The starting design is a 91-residue helical minibinder against an anti-sigma factor antagonist from Coriobacteriia. All structures and binding outcomes here are computational estimates, and none has been measured.

Target sequence: MALSITTTGPASERLVTVTGEVDVSNAAELRSELDTALATGASTVRVDLAGVPYIDSTGIGVLVGAAHRADEAGADLAVLNPQRNVARVLDMLGVSGELGIGD

Starting binder: SDELIDELGEQAREILEEHGVEENIEKAVEAFKKLAKEVVEKVKEEEPKEEELKKYIGEFGKKLYKVFKELGIDPDLSAPLELLLVVALNQ

Backbone model:
């Protein structure tokens, strides 16, 4: 499945919708889209993973790194609709609260 | 203990090498080992519950991210290395 990333919403509140599998071959596309959303000065960036059936450690690194950069910029980055396995990994890394992933 | 930290350090080095890290790799591995040792020691001394352990792991990840950024290393590599520590703590 080809990776598709669509960024919508007003400049201050971006929604990044991701569809497809994320791995080392395409994680840079996700990184670029998240960094662009943050660079435009968004105060809120939401990353919707409902369409992501699989993400590897490289993709997880992109999400966690983007969360760190959002924190440095004073922006709020949240992950929406992660599948259970993705949510569990983010929880084990101790970043689920920062990413708005509830219990 | 020190043997676990040394083994984790070599595993971290392999990951960094696989991602093309050459400059400052020794400093990155030493920072990883120092930070990992701090968590391992806290876990042994405090026997923290799951929620507190997650906080220690998250703080570790954030510190490692910052160190990698300062060393000019792709800071997104901090998460794969953080996973090494998580796996080791579950052993």
């Amino acid at each position: 499945m080809a990776l598709s990333i669509t960024t919508t919403g007003p400049a201050s509140e971006r929604l990044v919708t991701v569809t497809g599998e994320v791995d080392v071959s395409n994680a840079a596309e996700l990184r670029s889209e998240l960094d662009t959303a943050l660079a435009t000065g968004a105060s809120t960036v939401r990353v919707d993973l409902a369409g992501v059936p699989y993400i590897d450690s490289t993709g997880i690194g992109v999400l966690v790194g983007a969360a760190h950069r959002a924190d440095e910029a004073g922006a709020d980055l949240a992950v929406l609709n992660p599948q259970r396995n993705v949510a569990r990994v983010l929880d084990m890394l101790g970043v689920s609260g920062e990413l708005g992933i509830g219990d | 203990s020190d043997e676990l930290i040394d083994e984790l350090g070599e595993q971290a080095r392999e990951i960094l090498e696989e991602h093309g890290v050459e400059e400052n790799i020794e400093k990155a591995v030493e920072a990883f080992k120092k930070l990992a040792k701090e968590v391992v020691e806290k876990v042994k001394e405090e026997e923290p519950k799951e929620e507190e352990l997650k906080k220690y792991i998250g703080e570790f990840g954030k510190k490692l991210y910052k160190v990698f950024k300062e060393l000019g290393i792709d800071p997104d590599l901090s998460a794969p290395l953080e996973l090494l520590l998580v796996v080791a703590l579950n052993q």

The binder lays its third and fourth helices against a mostly helical surface. At one end, binder I57, E82 and L83 surround target L93, and binder V86 rests on target M92. Nearby, target D91 forms a salt bridge with binder K54 but also sits close to the like-charged binder E50.

In the middle, binder A79 touches target V64, binder K62 meets target H68, and binder Y65 covers target G65 and H68 while hydrogen bonding to target R69. The rest is largely ionic: binder K69 pairs with target E72, binder D74 with target R31, and binder D76 with target R31 and R69.

## Variant 1: I57N and V86L

In the I57N/V86L variant, the binder's predicted hold on the target is much weaker. Binder I57 and V86 originally contact target L93 and M92, respectively, but the variant has no reliable placement. A polar amide beside a leucine is a plausible cause, though the larger side chain at binder position 86 could also contribute.

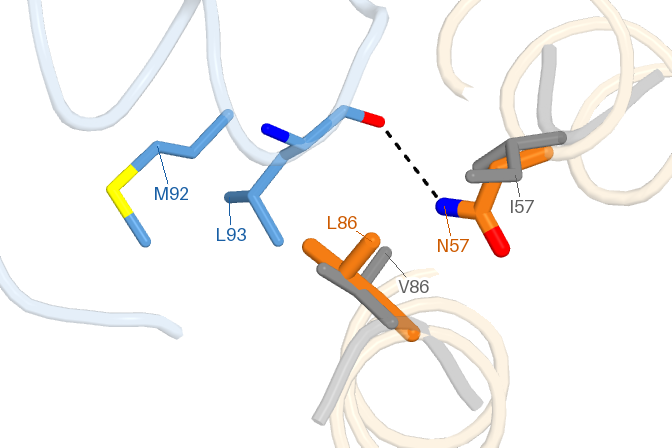
Binder I57N and V86L with target M92 and L93, showing old side chains in gray, new ones in orange and target residues in blue. Here and below, any dashes link polar atoms that lie close in one sampled model; some don't hold up in repeat predictions, and the text doesn't count them.

## Variant 2: D76Q

The D76Q variant's computed affinity decreases sharply. Binder D76, on helix 4, lies against target G61 and bridges target R31 and R69. With glutamine, no convincing complex emerges. An amide can still hydrogen bond, so the lost charge or the added length is the likely problem.

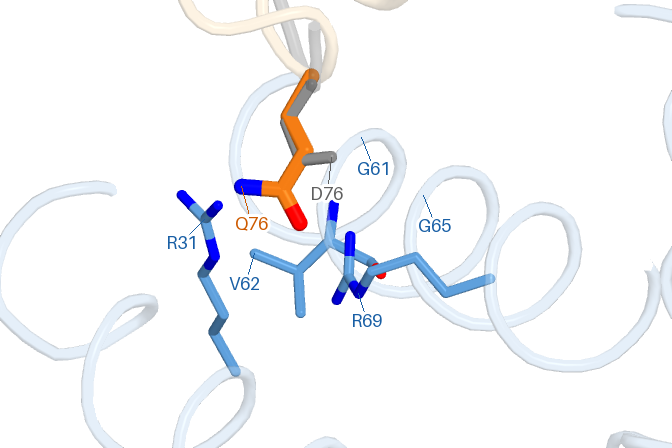
Binder D76Q with target R31, G61, G65 and R69.

## Variant 3: L83Y and V86A

With L83Y and V86A in place, the binder is expected to bind far worse. The original helix 4 side chains cover target L93 and M92, whereas the variant's position is uncertain. Tyrosine might crowd this patch and alanine might leave it underpacked, but the pair cannot separate those effects.

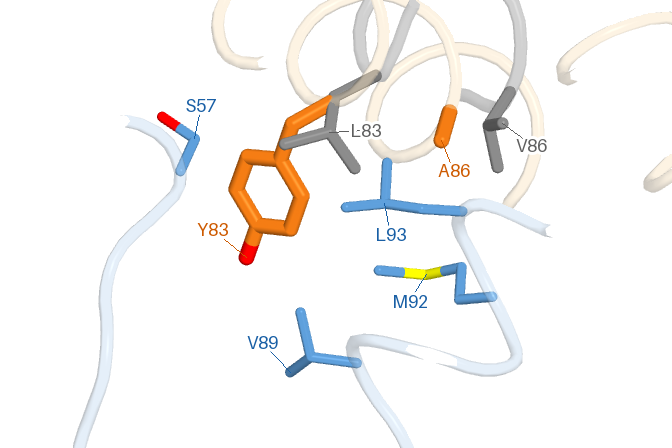
Binder L83Y and V86A with target S57, V89, M92 and L93.

## Variant 4: G61F and D74N

G61F and D74N are tried together, and modelled binding drops. Binder G61 only grazes target H68, while phenylalanine reaches from helix 3 onto target V64 and H68. In the binder's loop, N74 keeps a hydrogen bond to target R31 in place of the salt bridge. Binder K62 also moves from target H68 to E98, and binder Y65 loses its hydrogen bond to target R69. Either mutation could be responsible, and the starting design remains the current lead.

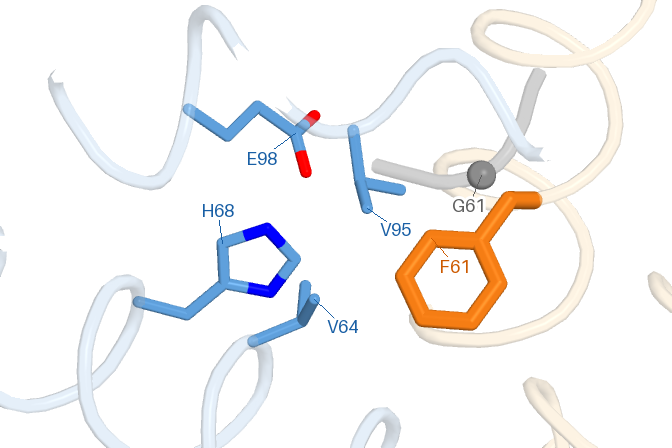
Binder G61F with target V64, H68, V95 and E98.

## Variant 5: E82Q

Compared with the current lead, the binder carrying E82Q shows a large gain in predicted affinity. On helix 4, glutamine keeps glutamate's packing against target L93 and adds a hydrogen bond to that residue's backbone. Binder V86 now reaches the same leucine.

Glutamine is about the size of glutamate, but it is neutral and can donate a hydrogen bond. That probably suits a site where a greasy side chain and an available backbone group sit together. E82Q is carried forward.

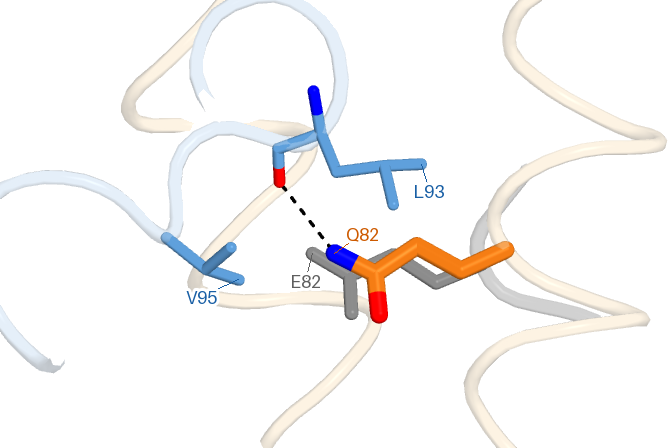
Binder E82Q with target L93 and V95.

## Variant 6: D76F

Within the binder, D76F greatly decreases computed affinity. Aspartate's salt bridges to target R31 and R69 are impossible for phenylalanine, and the binder cannot be placed with confidence. Hydrophobic bulk appears to be no substitute for charge here.

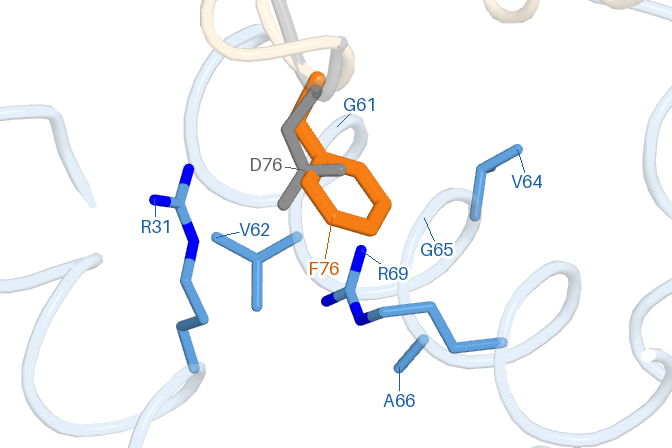
Binder D76F, laid onto the earlier design's pose, with target R31, G61, V64 and R69.

## Variant 7: I57V

In the I57V variant, the binder's modelled hold is essentially unchanged. Valine is a carbon smaller but still reaches target L93 from helix 3, suggesting that either branched hydrophobic side chain will do. The current lead keeps I57.

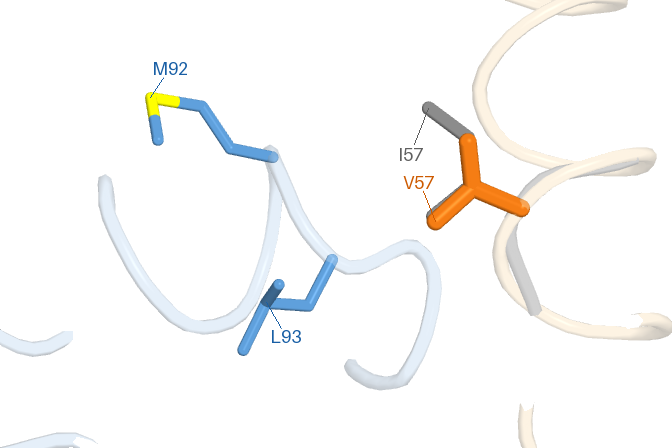
Binder I57V with target M92 and L93.

## Variant 8: D76P

The D76P variant's predicted affinity decreases steeply, and it has no dependable bound arrangement. Proline removes the charge that pairs with target R31 and R69. It may also alter the binder's backbone, but charge loss is what it shares with glutamine and phenylalanine.

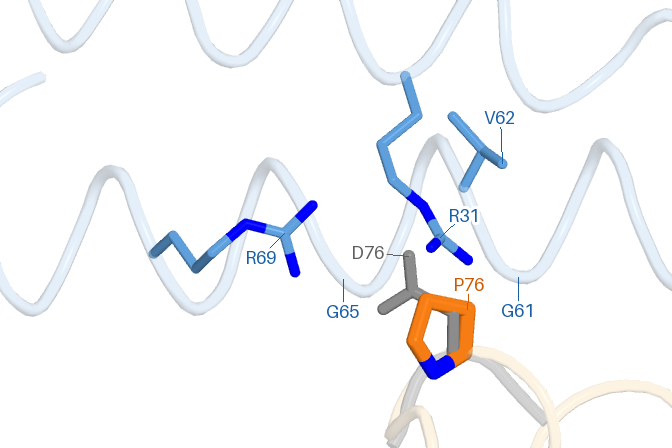
Binder D76P, laid onto the earlier design's pose, with target R31, G61, G65 and R69.

## Variant 9: Y65H and L83Y

With Y65H and L83Y in place, the binder is predicted to bind much worse. The smaller binder H65 retains target H68 but no longer covers target G65. Binder Y83 keeps target L93 and adds target S57, while binder K62 picks up target E98.

L83Y also appears in variant 3, which casts suspicion on the bulky ring, but both times it comes with another mutation.

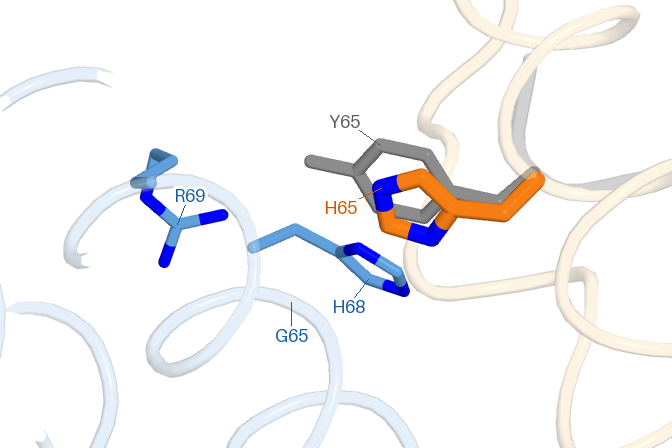
Binder Y65H with target G65, H68 and R69.

## Variant 10: V86W

V86W is tried, and modelled binding holds about steady. Tryptophan contacts target M92 and L93, as valine does. Elsewhere, binder K54 gains target M92, binder K62 gains target E98, and binder E50 is no longer close to target D91. Against that, binder Y65 loses its hydrogen bond to target R69, and binder Q82 its packing against target L93. These shifts may cancel out, and V86 stays.

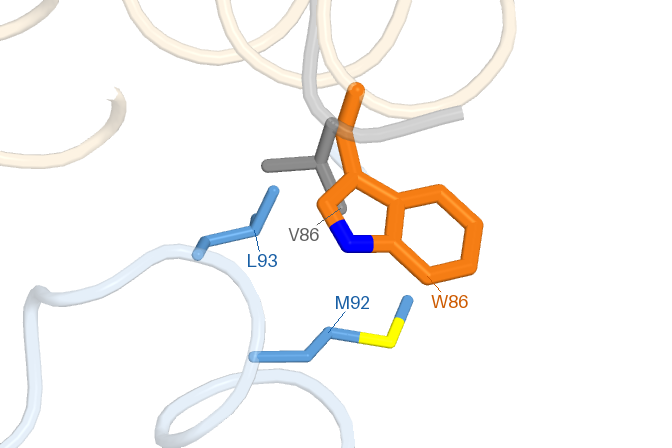
Binder V86W with target M92 and L93.

## Variant 11: A79V

Relative to the current lead, the binder carrying A79V shows a gain in computed affinity. In the lead, binder A79 on helix 4 touches target I60. Valine extends this to target S57, G61 and V64. Binder K62 also gains target E98, while binder Y65 gives up its hydrogen bond to target R69.

A glycine such as target G61 leaves a shallow hollow on a helix, and valine's methyl groups plausibly fill it. A79V joins E82Q in the current lead.

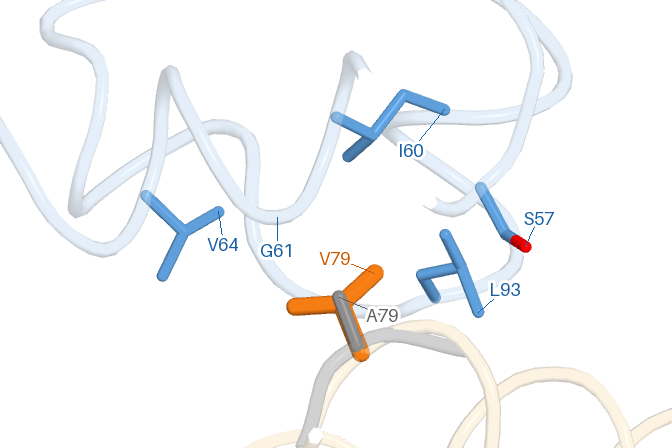
Binder A79V with target S57, I60, G61 and V64.

## Variant 12: K54R

The binder's K54R mutation decreases its predicted affinity. From helix 3, arginine packs and forms a salt bridge with target D91, just as lysine does. A hydrogen bond from binder H19 to target T58 disappears, but so does the unfavorable approach of binder E50 to target D91. The contacts do not clearly explain the drop.

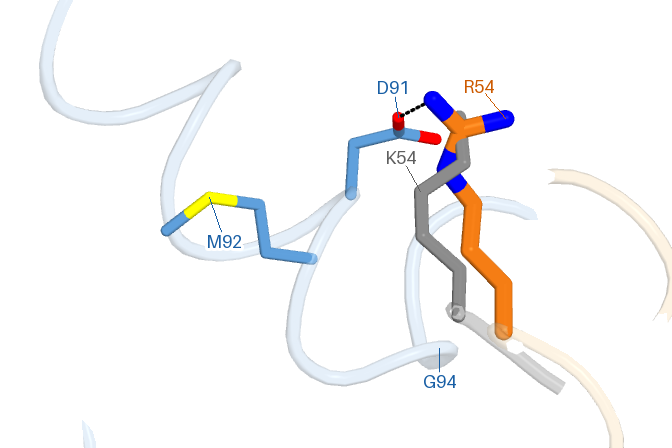
Binder K54R with target D91, M92 and G94.

## Variant 13: Y65R

In the Y65R variant, the binder's computed hold is about the same. Arginine keeps the contact with target H68, loses target G65 and brings a positive charge near target R69. That looks unfavorable, so the contacts leave the tolerance unexplained. The current lead keeps Y65.

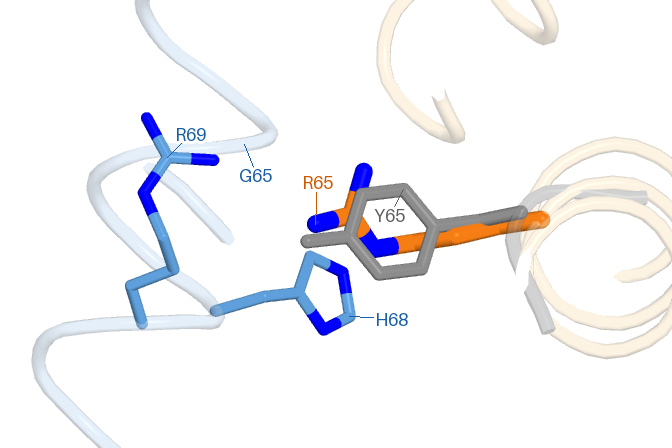
Binder Y65R with target G65, H68 and R69.

## Variant 14: D74F

The D74F variant's modelled affinity decreases. This loop residue now leans on target R31 without a salt bridge. Binder Y65 regains its hydrogen bond to target R69, but binder H19, K62 and L83 lose contact with target T58, E98 and S57, respectively. Charge pairing seems more useful here than packing, which also fits the variant containing D74N.

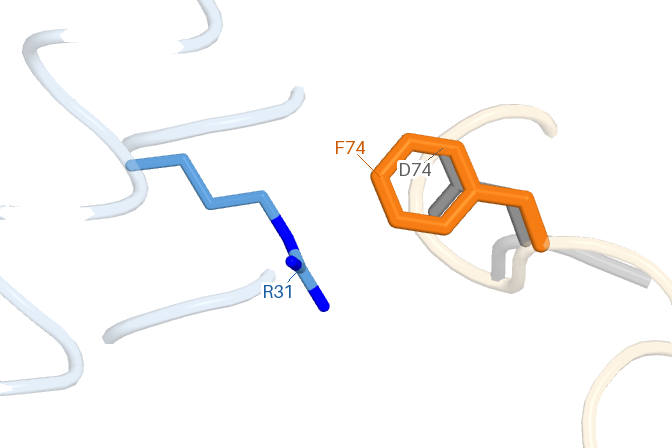
Binder D74F with target R31.

## Variant 15: V67T and L83N

With V67T and L83N in place, the binder is expected to bind better. Binder position 67, on helix 3, makes no consistent target contact before or after. Binder N83 touches target S57 and L93 as leucine does, and binder Q82 stops packing against target L93.

A compact amide may suit the spot beside a serine, but no new contact explains the gain, and an indirect effect of V67T is possible. Both mutations are carried forward.

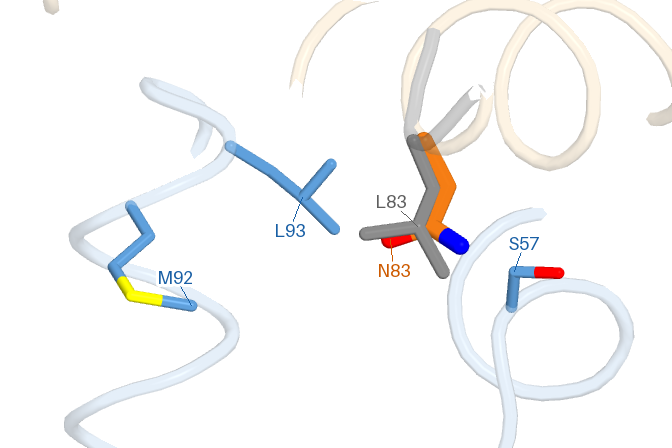
Binder L83N with target S57, M92 and L93.

## Variant 16: D76K and V79N

D76K and V79N are tried together, and predicted binding drops heavily, leaving no trustworthy complex. Lysine would put a positive charge where aspartate pairs with target R31 and R69. Asparagine would put a polar group where valine meets target I60, G61 and V64. Both look like mismatches, and their shares are unknown.

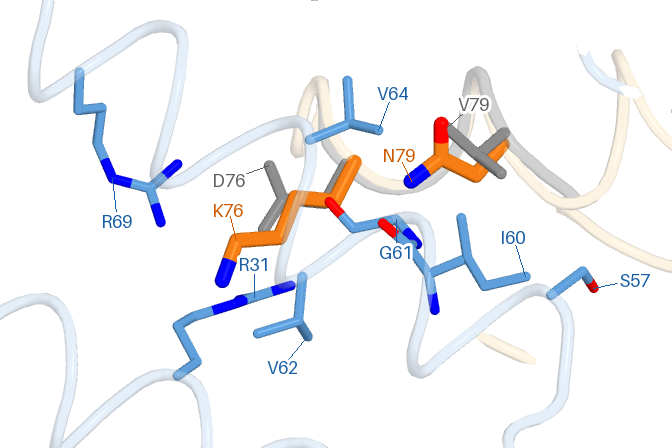
Binder D76K and V79N, laid onto the earlier design's pose, with target R31, I60, G61, V64 and R69.

## Variant 17: V79R

Against the current lead, the binder carrying V79R shows a large loss of computed affinity. Valine sits against target I60, G61 and V64, whereas the arginine variant finds no well-defined placement. A long, charged side chain is probably too big and too polar for that shallow site.

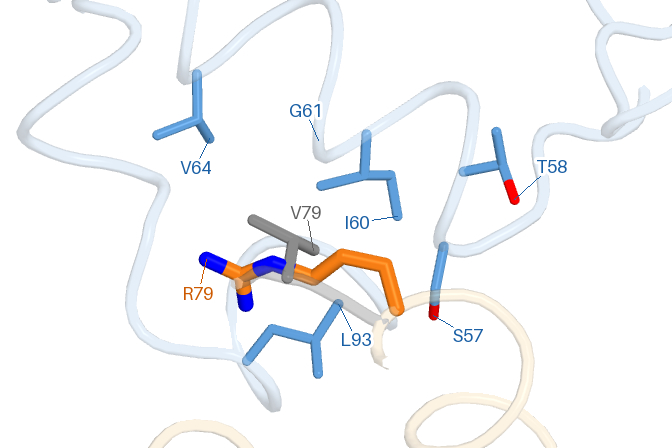
Binder V79R with target S57, I60, G61 and V64.

## The best design and what the predictions favor

The best design is variant 15, carrying V67T, A79V, E82Q and L83N. It is predicted to bind far better than the start, with a confidently modelled interface.

Final binder: SDELIDELGEQAREILEEHGVEENIEKAVEAFKKLAKEVVEKVKEEEPKEEELKKYIGEFGKKLYKTFKELGIDPDLSVPLQNLLVVALNQ

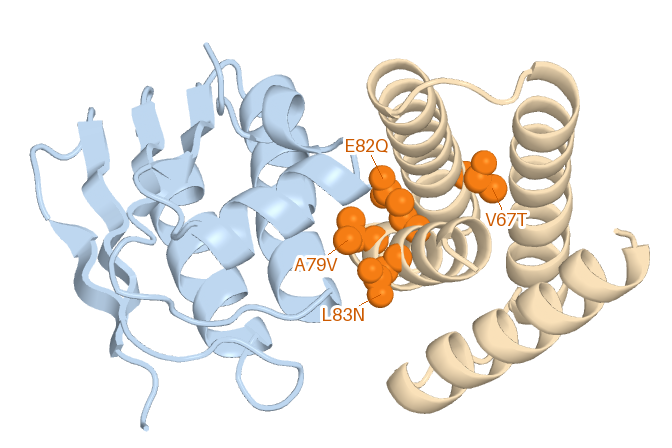
The final complex, with the target in pale blue, the binder in pale orange and side chains that differ from the start as orange spheres.

The predictions favor an interface built around binder helix 4: aspartate at 76 for target R31 and R69, a small branched hydrophobe at 79 for target I60, G61 and V64, and a neutral amide at 82 for the backbone of target L93. Binder D74 supports this by pairing with target R31, and lysine is preferred to arginine opposite target D91.

There is more latitude at binder position 57 (isoleucine or valine), 65 (tyrosine or arginine) and 86 (valine or tryptophan). Binder N83 is favored together with T67, although neither is tested alone.

On the binder, the predictions argue against removing the negative charge at 74 or 76, restoring it at 82, or putting a long charged residue at 79. Tyrosine at 83 and asparagine at 57 or 79 also look risky, though that evidence comes only from paired mutations.